Minibinder design against the Bacteroidota ferric uptake regulation protein

The target is the ferric uptake regulation protein from Bacteroidota.

Target sequence: MQVSIKEVVSIFKRNIERDNLRNTSSRITILKAAYSHKGHFSAETIFNAVKVEAQSVSLATVYNTLELLQQYGLVRTHKFGNQHTEYEATLGYAQHDHMICLDCDKVTEFCDPRIQMIRETMGELLEFQVEKHALNLYGHCQKASCEKAL

Starting binder: MLSRAELEREYAEFMGEPLFYLLAPTLSERRQRELRRRIAEAAREFERTGDIEEYFEALIRAGEALVDPNDEKAKRRVRLSDRHKNEALLYLAQ

Computed backbone of the complex, before any changes:
């Protein structure tokens, strides 16, 4: 799964302008650094990466920008215990759900962001902070390749 | 496998439902009917133009227009819908 950095920057710029905030080069640099990482990262990881290119960027600016990115849906947060927040670029984080054939036992993995959106909607309505989900769908292959179609 | 246009239609049909469910409990019946009207209008405009980004923006504008600016829960729910919009746009751009 690969996301165009041009599209990410476009979405960010539209949101920052709507909020009457300045679209600074520091914020774009931090955004690009976040999308260069695969998997989880900390604010300090981003700070160290950005510091190589832009010596004047503070850790506070990194935190504030990551907060905007979370607000705009461009990063997700993960908490490991009580100590600090980890981040991940939105499409660099994959949840896999399963389709399981009851005839041949084949498991097909899939990922659809609408499932995450339903999860978050229900969490908001029920006042419950949902940390994870698992979805398993059981059925029957409809392709001729199913070994037990006989 | 869905084409880009088929996938956009799937997302257009989907995105109005969570918005309504999130906001309806915070709205009077009159405002609920108005929200439904605006969602339907945005959907008709999308059918004419094919512009998924403008459709999503119209949904968010409808929510923003109808929530009480003093209702923090309602405002949080509009912001959640806006995040979902951005995530959908990222996914559709693949």
């Amino acid at each position: 799964m690969q996301v165009s950095i041009k599209e990410v920057v476009s979405i960010f710029k539209r949101n920052i302008e709507r909020d009457n905030l300045r679209n600074t080069s520091s914020r774009i640099t931090i955004l690009k650094a976040a999308y260069s990482h695969k998997g989880h990262f900390s604010a300090e990881t981003i700070f160290n990466a950005v510091k190589v290119e832009a010596q004047s960027v503070s850790l506070a600016t990194v935190y504030n920008t990551l907060e905007l990115l979370q607000q705009y849906g461009l990063v997700r947060t993960h908490k490991f215990g009580n100590q600090h927040t980890e981040y991940e670029a939105t499409l660099g984080y994959a949840q896999h759900d399963h389709m399981i054939c009851l005839d041949c036992d084949k498991v097909t993995e899939f990922c659809d962001p609408r499932i995450q959106m339903i999860r978050e909607t229900m969490g908001e309505l029920l006042e419950f902070q949902v940390e994870k989900h698992a979805l398993n769908l059981y059925g029957h292959c409809q392709k001729a390749s199913c070994e037990k179609a006989l | 496998m869905l084409s880009r246009a088929e996938l956009e239609r799937e997302y257009a049909e989907f995105m109005g439902e969570p918005l309504f469910y999130l906001l309806a409990p915070t709205l009077s019946e009159r405002r609920q009917r108005e929200l439904r009207r605006r969602i339907a209008e945005a959907a008709r405009e999308f059918e004419r133009t094919g512009d998924i980004e403008e459709y999503f923006e119209a949904l968010i504008r409808a929510g923003e227009a109808l929530v009480d600016p003093n209702d923090e829960k309602a405002k949080r729910r509009v912001r959640l819908s806006d995040r979902h919009k951005n995530e959908a746009l990222l996914y559709l751009a693949q």

Every structure and binding outcome described here is a computational prediction, not a measurement.

The binder carrying E10R and N86Q is predicted to underperform the starting design by a wide margin. Originally, binder Glu10 forms a salt bridge with target Arg114, while binder Asn86 rests on target Ile11 and hydrogen-bonds to the backbone of target Tyr72. The variant cannot be placed reliably on the target. Arginine would face a like charge, and the longer glutamine may overshoot the backbone, so either could be responsible.

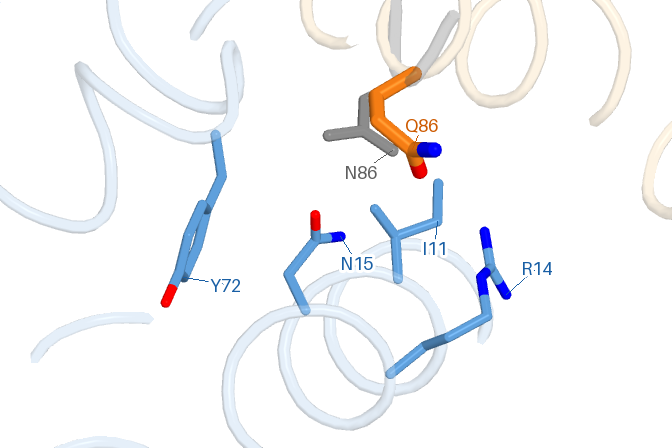
N86Q laid onto the earlier design's pose near target Ile11, Arg14, Asn15 and Tyr72, with the old side chain gray, the new one orange and target residues blue. Throughout, dashed lines are the polar contacts of just the one model drawn; the discussion ignores those that don't recur across predictions.

With L22A and R76K, predicted binding worsens. Binder Leu22 lies against target Thr121, Glu124 and Leu125, and binder Arg76 pairs with that same glutamate. The variant's pose is uncertain, but alanine would cover less of this patch, and lysine keeps the charge with fewer ways to hydrogen-bond.

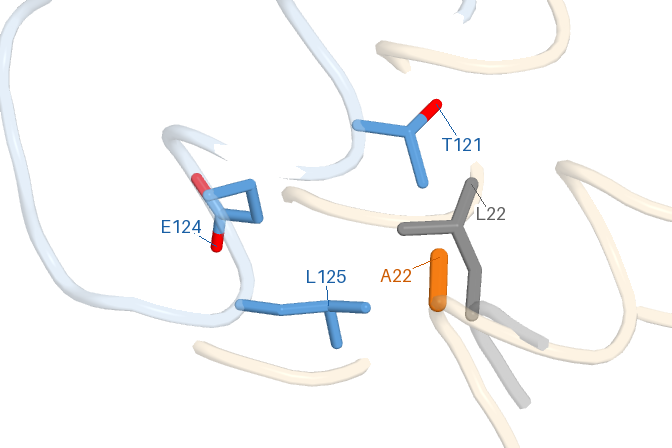
L22A beside target Thr121, Glu124 and Leu125.

E10D on its own is probably looser than the starting design, according to the model, and yields no dependable pose. Aspartate keeps the negative charge of binder Glu10 but is one carbon shorter, which may leave it too far from target Arg114 for the salt bridge.

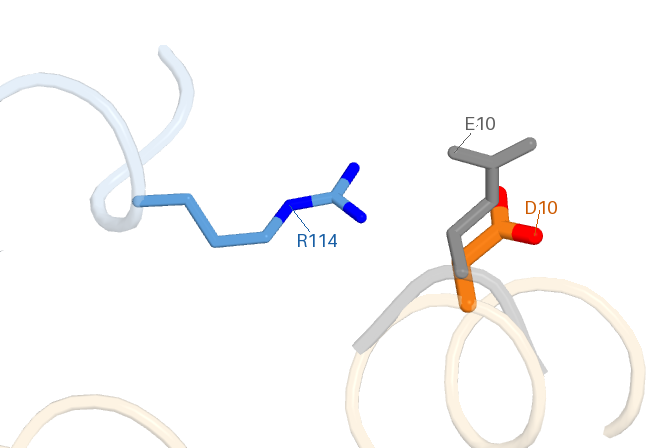
E10D beside target Arg114.

By the model's reckoning, the K73E and R76Y variant is a weaker binder than the starting design. Binder Lys73 and Arg76, both on helix 4, form salt bridges with target Glu127 and Glu124, respectively. No clear binding mode emerges for the variant. Reversing one positive charge and removing the other plausibly suits this acidic stretch poorly.

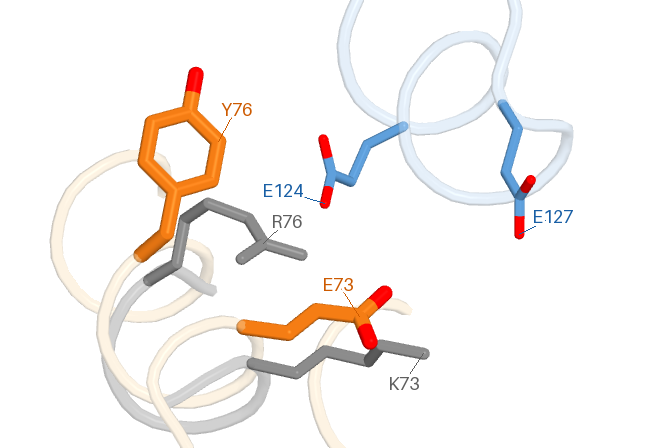
K73E and R76Y with target Glu124 and Glu127.

A design carrying L90A and Y91M is expected to fall far short of the starting design. Binder Leu90 sits against target Val8, Ile11 and Leu74, and binder Tyr91 against target Pro113. The new pose is unreliable. Alanine would leave much of the hydrophobic patch unfilled, and methionine offers the proline no flat ring, though the two effects cannot be separated.

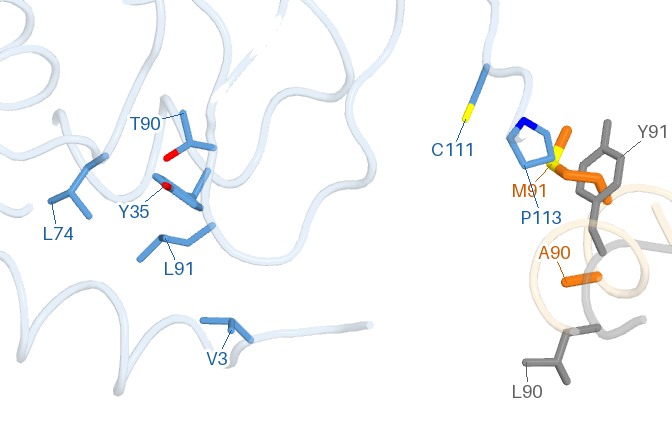
L90A and Y91M among target residues including Val3, Leu74, Thr90 and Pro113.

Modelled binding with Y11M and Y91I worsens, again without a trustworthy pose. Binder Tyr11 hydrogen-bonds to target Asp112 and leans on target Arg114, next to the proline that binder Tyr91 touches. The mutations remove both rings and the hydrogen-bonding hydroxyl, suggesting that at least one tyrosine matters along this target segment.

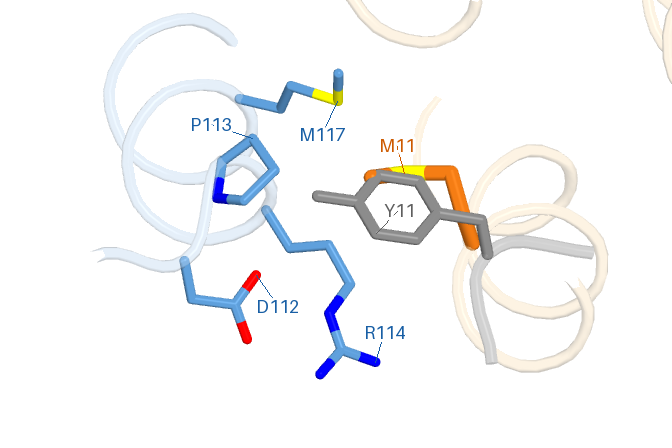
Y11M near target Asp112, Pro113, Arg114 and Met117.

The L80Q and D82P design is predicted to be much looser than the starting one. Binder Leu80 lies along target Glu120 and Glu124, and binder Asp82 forms a salt bridge with target Arg18. The model finds no convincing placement for the variant. Proline removes the charge and may bend helix 4, which supplies much of the interface, while glutamine replaces a nonpolar surface with a polar one.

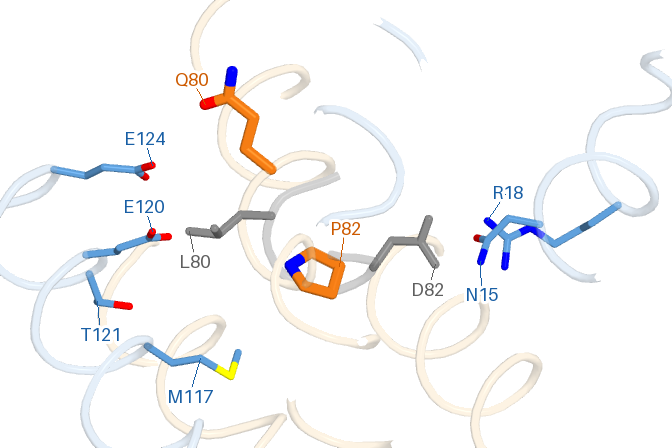
L80Q and D82P with target residues including Arg18, Glu120 and Glu124.

In the model, the E10D and E57W variant is a stronger binder than the starting design. Binder Glu57, on helix 3, had a salt bridge with target Arg14; tryptophan instead spreads across target Arg14, Asn15 and Arg18. Its broad ring is well suited to lying against arginine side chains. Binder Glu54 and Glu64 pick up salt bridges to target Arg14 and Arg18, respectively, and binder Lys85 no longer crowds those positive charges. Binder Asp10 only grazes target Arg114, and since E10D alone was unfavorable, the gain most likely comes from Trp57. Both mutations enter the working design.

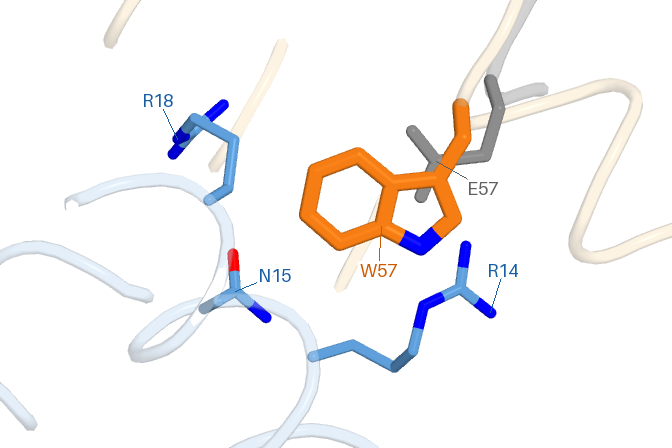
E57W with target Arg14, Asn15 and Arg18.

Carrying W57Y and E64Y, the binder is predicted to do far worse than the working design, and its pose becomes uncertain. Tyrosine has a smaller ring than binder Trp57 with which to span target Arg14, Asn15 and Arg18, and replacing binder Glu64 removes a charged partner for that last arginine. Weakening both contacts at once may explain the size of the drop.

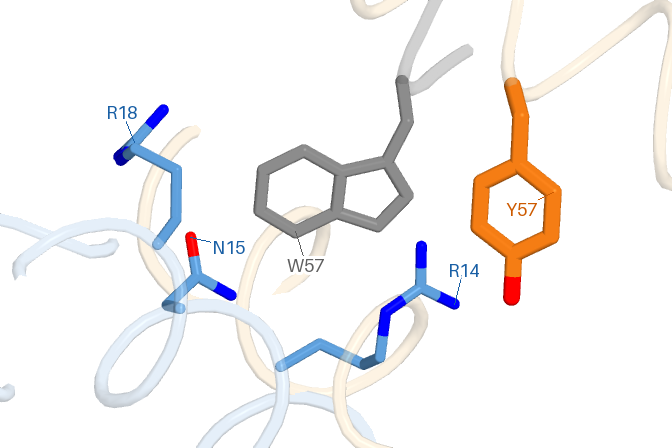
W57Y laid onto the earlier design's pose beside target Arg14, Asn15 and Arg18.

With E87D, computed binding worsens. Binder Glu87 sits near the like charge of target Glu120, and the shorter aspartate does not escape it. Elsewhere, binder Arg83 loses contact with target Gln71 and Tyr72, and binder Leu90 with target Val8, hinting that helix 4 seats less well.

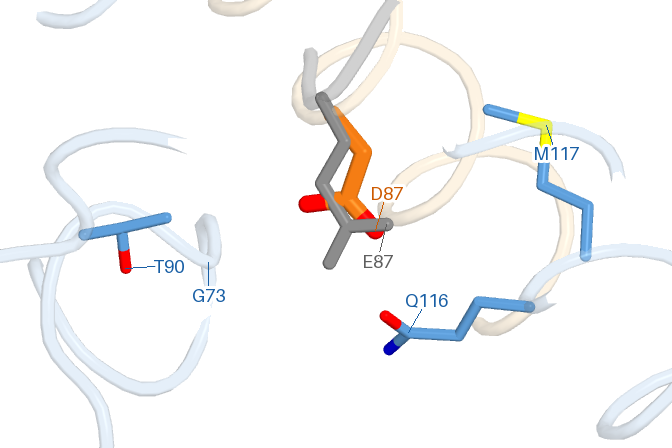
E87D near target Gly73, Thr90, Gln116 and Met117.

N86L is probably much looser than the working design, the model suggests. Binder Asn86 touches target Ile11 and hydrogen-bonds to both target Asn15 and the backbone of target Tyr72. Leucine keeps only the isoleucine contact. The far end of helix 4 gains some packing, but binder Trp57 comes away from target Asn15 and Arg18, and binder Glu54 loses its salt bridge. The small amide appears to hold the binder in register, which a similarly sized nonpolar group cannot do.

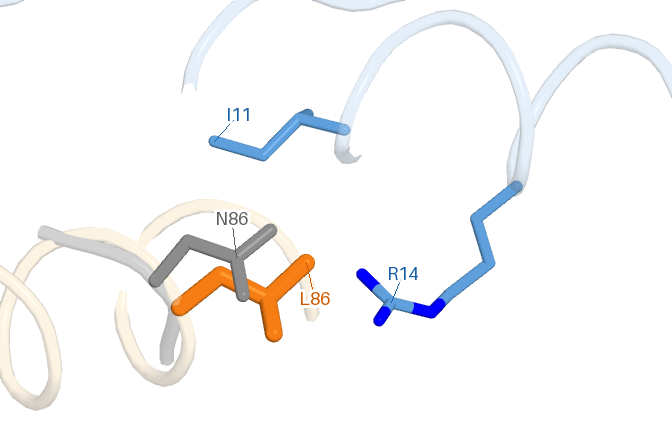
N86L near target Ile11 and Arg14, with the old binder laid onto the new pose.

By the model's estimate, the R77Q and E87K variant binds more weakly than the working design. Binder Lys87 turns the repulsion with target Glu120 into a salt bridge and touches target Gly73 and Thr90. Binder Gln77 still lies against target Glu124 but lacks the salt bridge that arginine made. That loss may outweigh the gain, although neither mutation is tested alone.

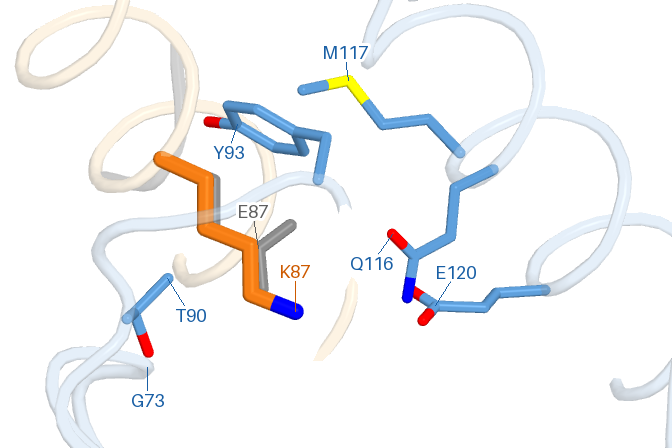
E87K with target residues including Gly73, Thr90 and Glu120.

The binder carrying F14Y is expected to underperform the working design. Binder Phe14, on helix 1, nestles against target Arg114, Met117 and Ile118, whereas tyrosine loses the methionine contact. The added hydroxyl probably shifts the ring in a largely nonpolar site.

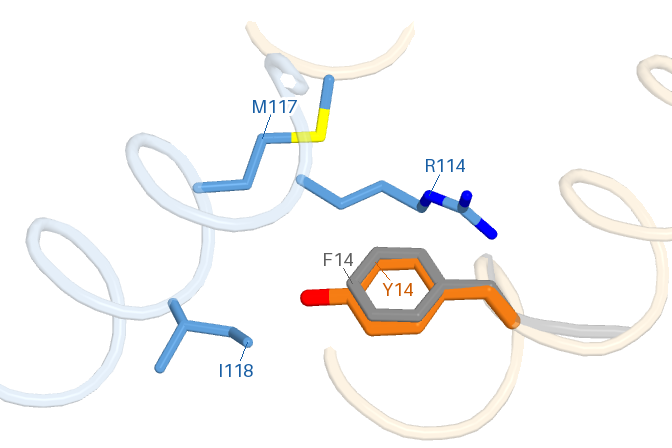
F14Y with target Arg114, Met117 and Ile118.

Predicted binding with P18E and E29R improves. Binder Pro18 only brushes target Thr121, while glutamate reaches its hydroxyl with a hydrogen bond. Replacing proline may also relax helix 1: binder Tyr21 now settles on target Thr121 and Leu125. Target Glu124 gains packing from binder Arg76 and loses it from binder Leu22. Binder position 29 makes no lasting target contact before or after, so the contacts point toward Glu18 without ruling out an indirect role for Arg29. The working design keeps both.

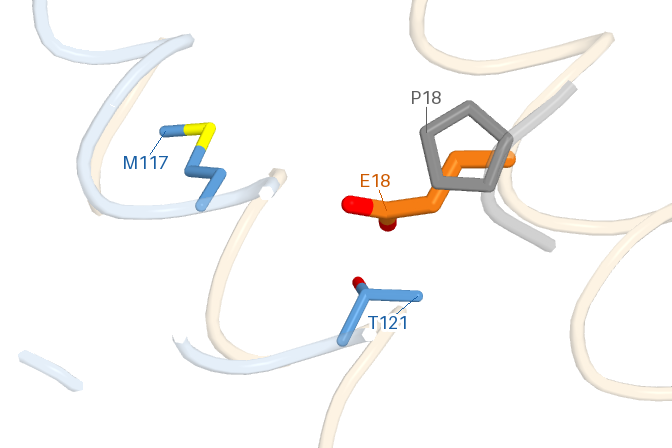
P18E with target Met117 and Thr121.

W57A with L80M is modelled as probably looser than the working design. Binder Ala57 gives up all of tryptophan's contacts with target Arg14, Asn15 and Arg18, and the salt bridge from binder Glu54 to the first of these also disappears. Binder Met80 lies on target Glu120 and Glu124 just as leucine did, making the missing ring the likelier cause.

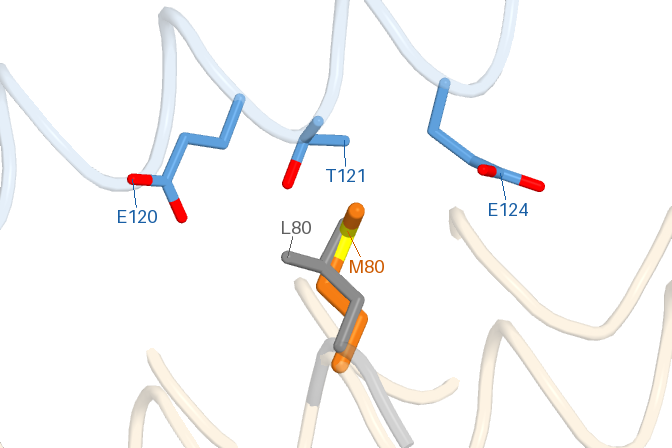
L80M with target Glu120, Thr121 and Glu124.

The model reckons the E54P and R76K variant a weaker binder than the working design. Binder Lys76 preserves arginine's packing and salt bridge with target Glu124. Binder Pro54, however, drops the salt bridge to target Arg14 and could distort helix 3, so it is the more likely culprit. Binder Tyr21 also slips off target Thr121.

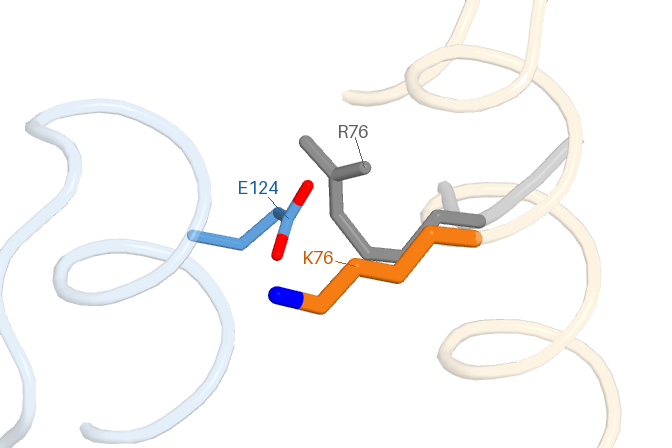
R76K beside target Glu124.

The design carrying H84R is predicted to outperform the working design. Binder His84 rests on target Met117 and hydrogen-bonds to target Glu120. Arginine keeps the packing, forms a salt bridge with the glutamate, and adds hydrogen bonds to target Thr121 and the backbone of target Met117. Its length and multiple donors seem to fit this cluster of acceptors. Binder Lys85 gains a hydrogen bond to target Asn15, though it also nears the like charge of target Arg18, and binder Leu22, Arg76 and Leu80 each lose some packing. H84R is carried forward.

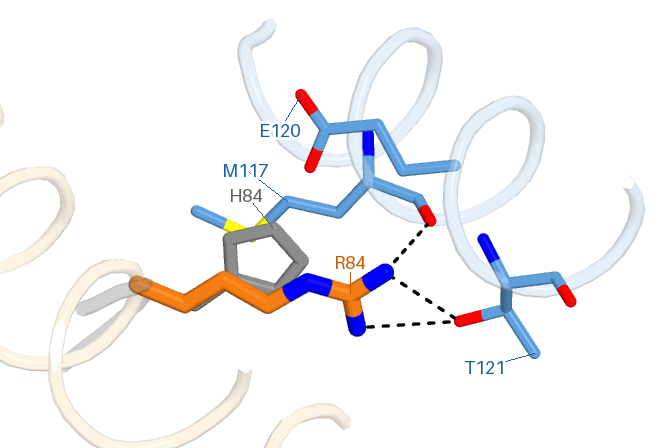
H84R with target Met117, Glu120 and Thr121.

The best design overall combines E10D, P18E, E29R, E57W and H84R. It has a confidently modelled interface and is predicted to bind far better than the starting design.

Final binder: MLSRAELERDYAEFMGEELFYLLAPTLSRRRQRELRRRIAEAAREFERTGDIEEYFWALIRAGEALVDPNDEKAKRRVRLSDRRKNEALLYLAQ

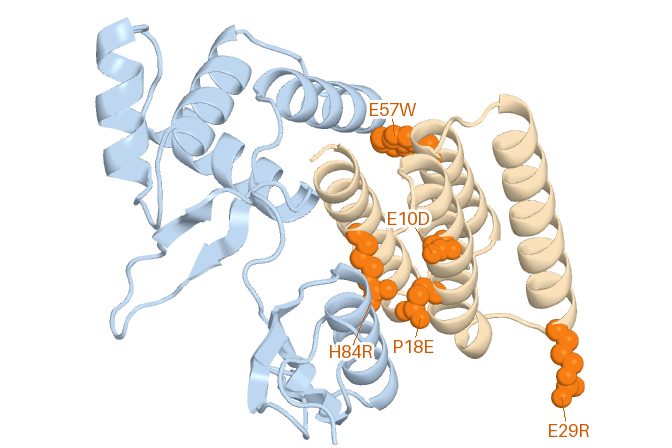
The final complex, with the target pale blue, the binder pale orange and side chains that differ from the start as orange spheres.

The predictions favor a large aromatic at binder position 57, where tryptophan covers target Arg14, Asn15 and Arg18, supported by acidic binder residues at 53, 54 and 82. Toward the target's acidic stretch they favor positive side chains: binder Arg84 for target Glu120, and binder Lys73, Arg76 and Arg77 for target Glu124 and Glu127. Binder position 86 does best with asparagine's small, hydrogen-bonding amide, and position 14 with phenylalanine's nonpolar ring. Evidence from paired mutations also supports binder Glu18 beside target Thr121, leucines at binder positions 22 and 90, and tyrosines at 11 and 91.

The predictions argue against shrinking the main packing residues, placing proline at binder position 54 or 82, and removing the charges that face target Glu124 and Glu127. Even the conservative F14Y and E87D lower predicted binding, so a close chemical relative is no guarantee of a fit on this target.